# Mutating a minibinder against stage III sporulation protein AH

The target was stage III sporulation protein AH from Terribacillus, possibly a single domain of it.

Target sequence: MFEIIETDILAEAYESLMERLCDVCDTFTFAVLPKKMMGQKQTLHTLLESLEPYLKKIEYTNGTRANLFQAHISVPNYYYHFNKESLRLIVDAADSLFYWQQPLLPEDISFLRKDKEYFTMNAHEGYAMLFAEDRYVLELGGTKWSRTN

Starting binder, 94 residues: NEELFKELIEKVRKVVLKFYPNAKDLVDEFEKKAKEVGYEDFKEVRKVIKEFLKNFDDVLTYRVGRSLPVLIRLKRGVKPDEDLEKVIKELEEN

Computed backbone of the complex, before any changes:
């Protein structure tokens, strides 16, 4: 497993990361915090409309995971087919990896391989994790990371 | 597990102070309560965290709630094919 120790991954490096993730992952997911919790800008709504053809499912955070530290918070998580078309949409939507925060975009985009977490992040912390044996997706010029496990 | 529990407390501190720099006194009291329970009983550590987070809005609580399970996966070496809920139950049983 690898921990990213950069503040953000910008522009061309962000696009390259998304492309490499698309080579190994079949699904991406993010949360959309309800308007009563946090505002949503038109950019977020426009993105959801453009992604609709690729929508796999919407799941609310279940009580077991939310119950660890806050059981009453339930938010929808959107799951999408990750392919060449949807790749272009998420590359064009953001200028950087940690841009995935409301109100402009959905919260904390993450990537799955066969229904398992492969790459996850907390954009509000500038923190990301790669759950893989190798660092192929992180071999970007200037990207700093550490092996954890 | 003592080191993991200290790291959970540290993560809560860092995230809260990032968004609420003026909450230092509340954070200091939170850390004191965490030390009093001794970093040995996950149920007690979790309870201290949950009570502390009640002082803040749902967005902060959600974002902290996103961060702590990731940290548990990282520090316990929970592979993508392993059940995180099983690991959490084991922590509670210890």

The target's site included a loop around Leu68 and Phe69, a patch at Met37 and Met38, acidic Glu107 and Asp108, and the stretch from Met121 to Phe131. The binder met it mainly with helix 4, flanked by helices 1 and 3.

Each step mutated the parent, meaning the best design so far. All structures and binding outcomes were predictions, untested by experiment.

## Step 1: V59F + V70L

In binder helix 4, Val59 lay against target Met37 and Met38, and Val70 against Tyr127. The modelled interface deteriorated sharply. No reliable binding mode emerged; added bulk may have caused crowding, but neither mutation could be singled out.

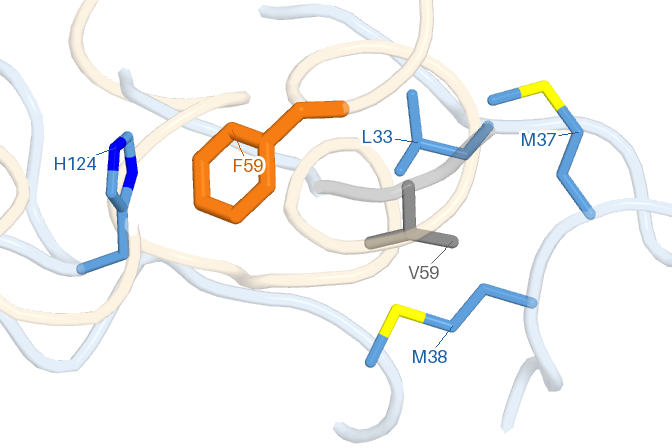
V59F overlaid on the parent's pose near target Met37 and Met38, with the old side chain gray, the new one orange and target residues blue. The close-ups each come from a single predicted structure, whose polar contacts are dashed; the description keeps to bonds found in a majority of the models.

## Step 2: K11H + I49T

Lys11 in binder helix 1 formed a salt bridge with target Glu125, while Ile49 in helix 3 touched Phe69. The variant came out behind in the prediction. His11 hydrogen-bonded to Glu125 and Thr49 still reached Phe69, so losing the charge pair or some hydrophobic surface could have been responsible.

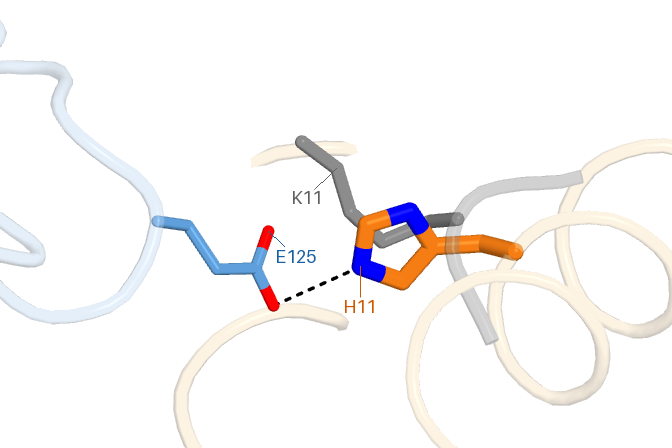
K11H beside target Glu125.

## Step 3: V59P

This mutation replaced the binder valine resting on target Met37 and Met38. It was computed to be unfavorable. The binder docked differently, with Pro59 against target Phe2 and Phe131. Proline lacks a backbone NH and may have disturbed helix 4.

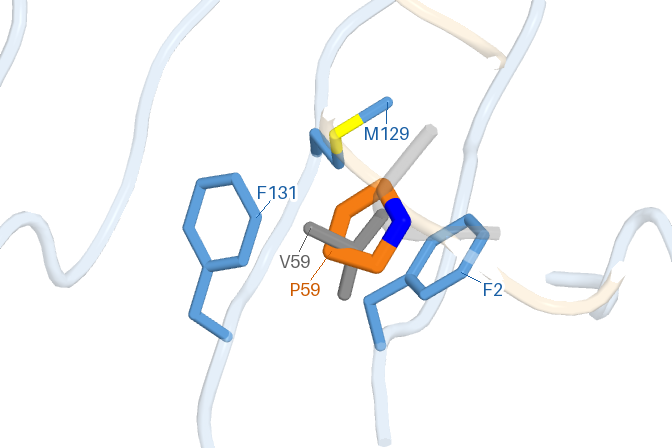
V59P near target Phe2 and Phe131, with the parent overlaid on the new pose.

## Step 4: Y62E + S67K

In binder helix 4, Tyr62 contacted target Leu33, Ile73 and Val75, and Ser67 hydrogen-bonded to Glu125. The pair fell far behind in the prediction. With no dependable pose, the cause stayed uncertain: glutamate may have suited those nonpolar neighbors poorly, or lysine lacked room.

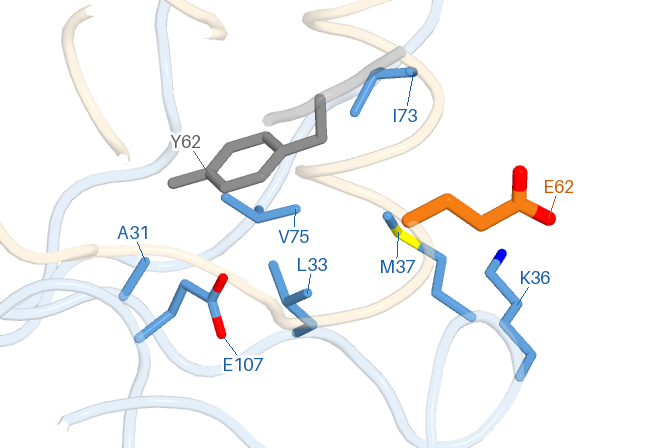
Y62E overlaid on the parent's pose near target Leu33, Ile73 and Val75.

## Step 5: T61K + R63L

Binder Thr61 touched target Gln70 and Ile73. Arg63, also in helix 4, lay against Met38 and His124 and formed a salt bridge with Glu107. The modelled interface deteriorated severely, leaving no trustworthy pose. Leucine could not replace that salt bridge, though the new lysine may also have contributed.

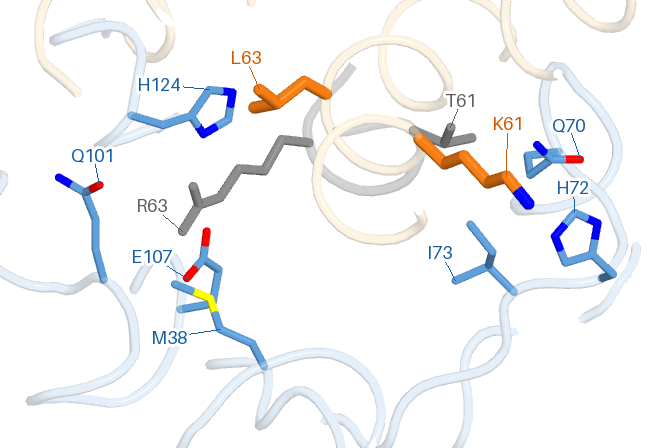
T61K + R63L overlaid on the parent's pose near target Met38, Ile73, Glu107 and His124.

## Step 6: R46N + Y62E

Arg46 in binder helix 3 touched target Phe69 and hydrogen-bonded to the backbone of target Leu68; Tyr62 covered the Leu33 patch. The combination was computed to be strongly unfavorable, and its placement was unresolved. Sharing Y62E with step 4 cast suspicion on the glutamate without isolating it.

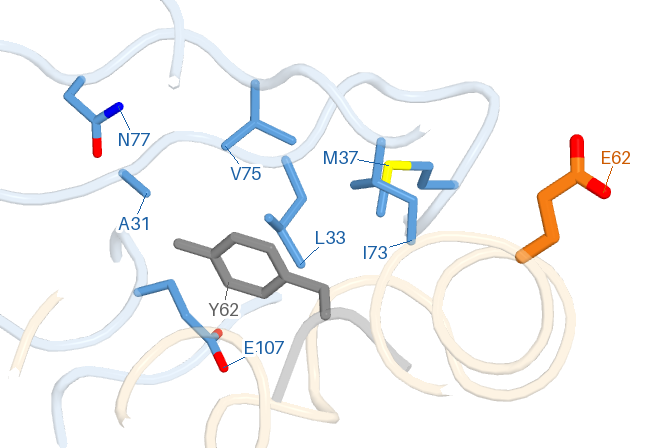
Y62E overlaid on the parent's pose beside target Leu33, Val75 and Glu107.

## Step 7: T61I + V70F

Binder Thr61 sat against target Gln70 and Ile73, and Val70 against Tyr127. The modelled interface improved, making this the new parent. Ile61 kept the same partners, while Phe70 spread across target Thr120, Met121, Asn122, Tyr127 and Met129. The ring's broad packing plausibly helped, although the two mutations were not separated.

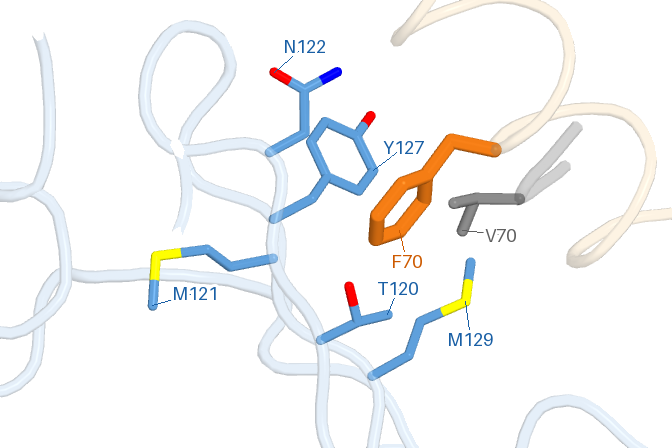
V70F among target Thr120, Met121, Asn122, Tyr127 and Met129.

## Step 8: L53V + L84A

Leu53 in binder helix 3 grazed target Phe69, and Leu84 in helix 5 grazed Arg65. The variant came out far behind in the prediction, without a credible pose. Such faint contacts did not explain this; the smaller side chains may have loosened the binder's own core.

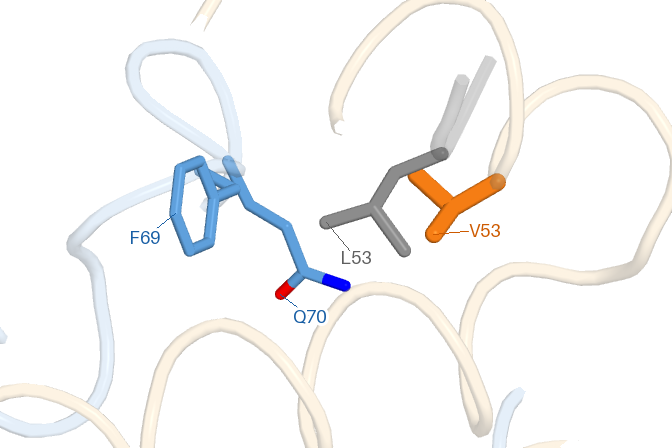
L53V near target Phe69 and Gln70.

## Step 9: R73M

Arg73 in binder helix 4 formed a salt bridge with target Glu117 in this parent. The mutation was computed to be favorable and was carried forward. Met73 only brushed target Phe2, and binder Tyr62 regained contact with target Ile73. These small changes offered no clear explanation, but the salt bridge appeared dispensable.

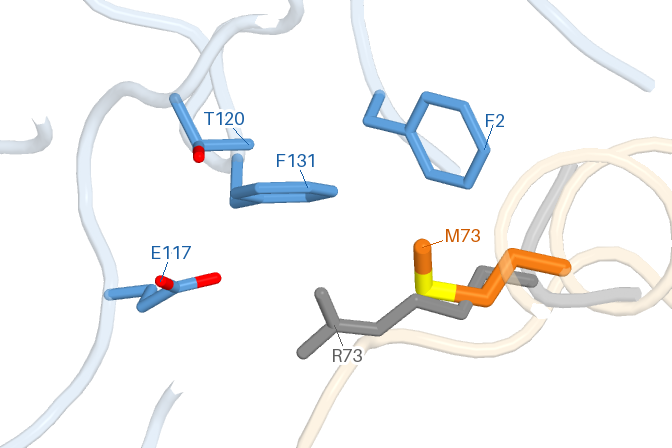
R73M near target Phe2, Glu117 and Phe131.

## Step 10: P69M + L74K

In binder helix 4, Pro69 touched target Leu68, and Leu74 touched Phe2 and Ile4. The pair came out ahead in the prediction and became the parent. Met69 lightly skimmed the target loop from Ala66 to Phe69, while Lys74 retained Ile4. Removing proline may have steadied the helix, though lysine's share remained unknown.

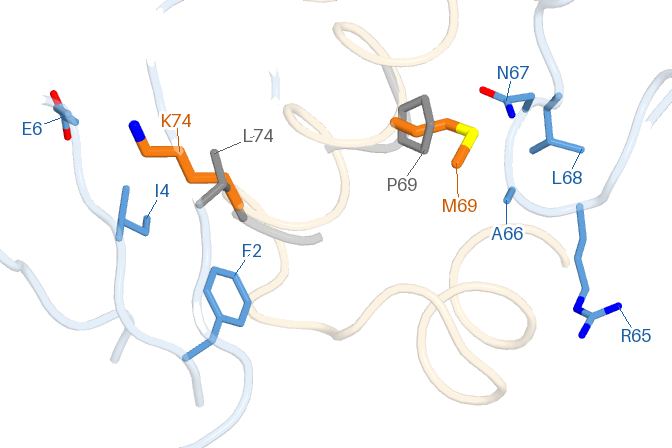
P69M + L74K with target Phe2, Ile4 and Ala66 to Leu68.

## Step 11: F70Y

Binder Phe70 covered the target surface between Thr120 and Met129. The modelled interface deteriorated when it became tyrosine. Tyr70 gained a hydrogen bond to target Thr120 but lost contact with Met121. The bond perhaps failed to repay the cost of accommodating a polar hydroxyl.

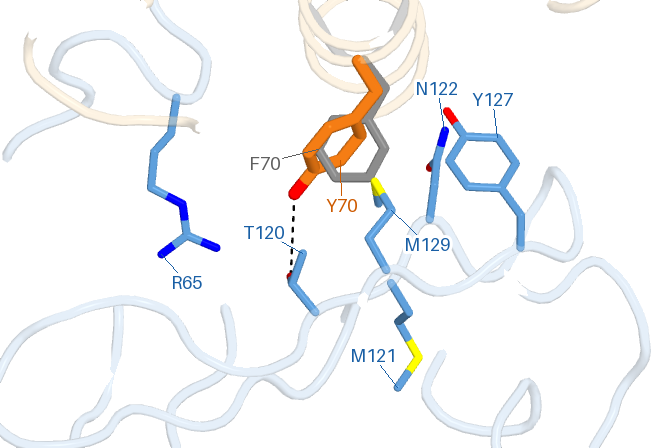
F70Y beside target Thr120, Met121 and Tyr127.

## Step 12: Y62F + S67H

Binder Tyr62 now touched target Ala31, Leu33, Val75 and Glu107, while Ser67 hydrogen-bonded to Asn122, His124 and Glu125. The changes were computed to be highly unfavorable. Phe62 kept Leu33 and reached target Thr64 and Asn67. His67 bonded only to Glu125, and binder Val15 and Phe19 lost target His124, suggesting a disrupted fit there.

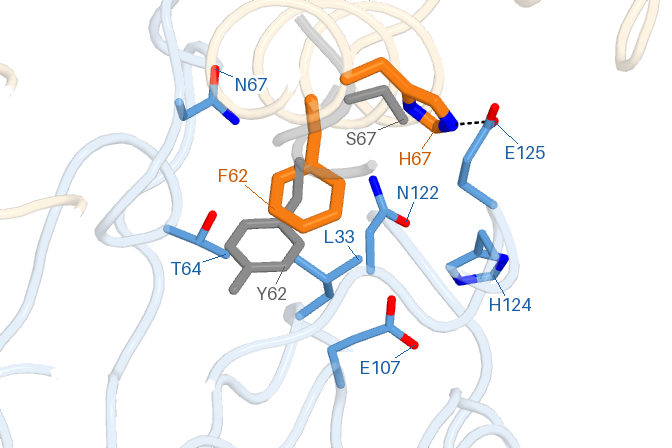
Y62F + S67H near target Leu33, Thr64, Asn122, His124 and Glu125.

## Step 13: I61Y + Y62T

Binder Ile61 rested on target Gln70 and Ile73, and Tyr62 on the patch around Leu33. This variant came out ahead in the prediction, and both mutations were kept. The pose shifted: Tyr61 met target Phe69 and Ala71, while Thr62 touched Thr64 and bonded to Asn67 through its backbone. Binder Asp58 and Val59 picked up target Met37. Moving the bulky ring one position may have let the helix settle better.

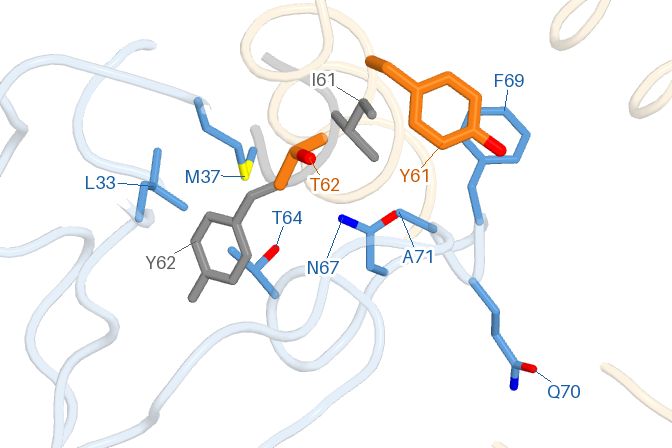
I61Y + Y62T near target Thr64, Asn67, Phe69 and Ala71.

## Step 14: S67H

Binder Ser67 still hydrogen-bonded to target Asn122, His124 and Glu125. With histidine there, the modelled interface deteriorated drastically and no convincing pose remained. This lone mutation suggested that the position needed a small side chain, consistent with steps 4 and 12.

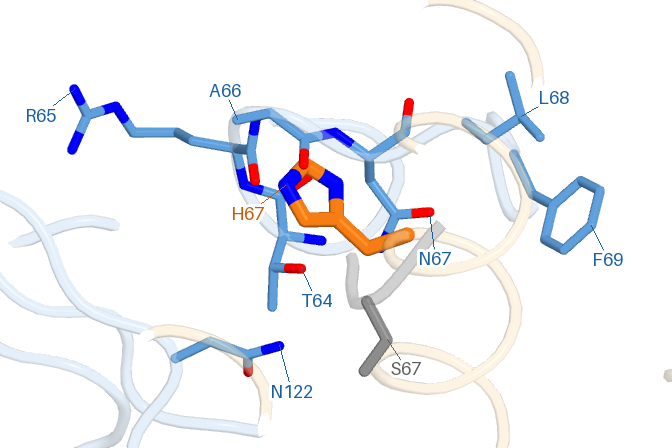
S67H overlaid on the parent's pose near target Asn122 and Thr64 to Phe69.

## Step 15: K18R + R63K

Lys18 in binder helix 1 hydrogen-bonded to the backbone of target His124. Arg63 engaged Met38, His124, Glu107 and the Gln102 backbone. Although both swaps conserved charge, the variant landed far behind in the prediction. Arg18 scarcely reached His124; Lys63 kept Glu107 and His124 but lost Met38 and Gln102. Side-chain shape and hydrogen-bond geometry probably mattered at one or both positions.

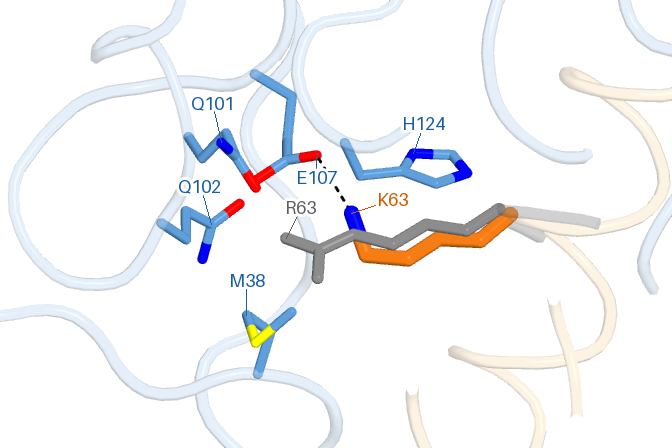
R63K near target Met38, Gln102, Glu107 and His124.

## Step 16: Y61F + R66I

In binder helix 4, Tyr61 lay against target Phe69 and Ala71. Arg66 paired with Asp108 and hydrogen-bonded to Thr120 and the backbones of Arg65 and Met121. The mutations were computed to be very unfavorable, and the binder could not be placed reliably. Losing arginine's polar network seemed the likelier cause, though Y61F was never tested alone.

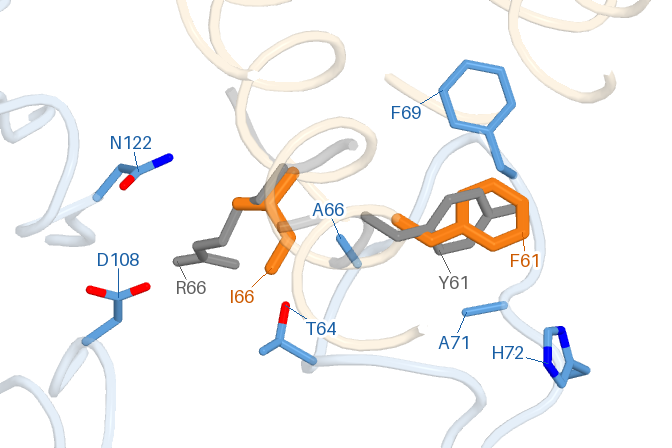
Y61F + R66I overlaid on the parent's pose near target Phe69, Ala71 and Asp108.

## The resulting design

The best design came from step 13 and carried T61Y + Y62T + P69M + V70F + R73M + L74K, all in helix 4. It came out far ahead of the start in the prediction, with a confidently modelled interface.

Final sequence: NEELFKELIEKVRKVVLKFYPNAKDLVDEFEKKAKEVGYEDFKEVRKVIKEFLKNFDDVLYTRVGRSLMFLIMKKRGVKPDEDLEKVIKELEEN

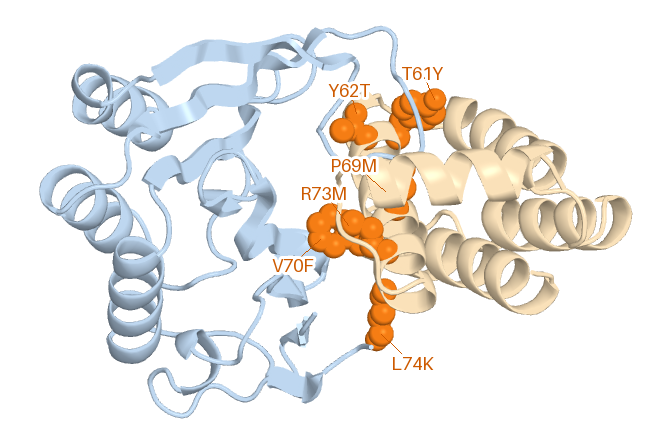
The final complex, with the target pale blue, the binder pale orange and side chains differing from the start as orange spheres.

## What the target wanted

The predictions favored a polar center on binder helix 4: Arg63 facing target Glu107, Arg66 facing Asp108, and small Ser67 bonding to Asn122, His124 and Glu125. Serine had the most direct support, since the arginines were changed only in pairs with other residues.

Around that center, the favored design used Val59 against the target methionines, Tyr61 with Thr62 against the Thr64 to Ala71 loop, and Phe70 beside Tyr127. Binder Met69 and Met73 added nonpolar packing, and Lys74 ultimately paired with target Glu3. Helix 3 covered target Leu68 and Phe69, while binder Lys11 and Lys18 held Glu125 and His124.

Single mutations argued against binder Pro59, His67 and Tyr70. Paired ones, less conclusively, argued against glutamate at 62, replacing either central arginine or the helix 1 lysines, and shrinking Leu53 and Leu84.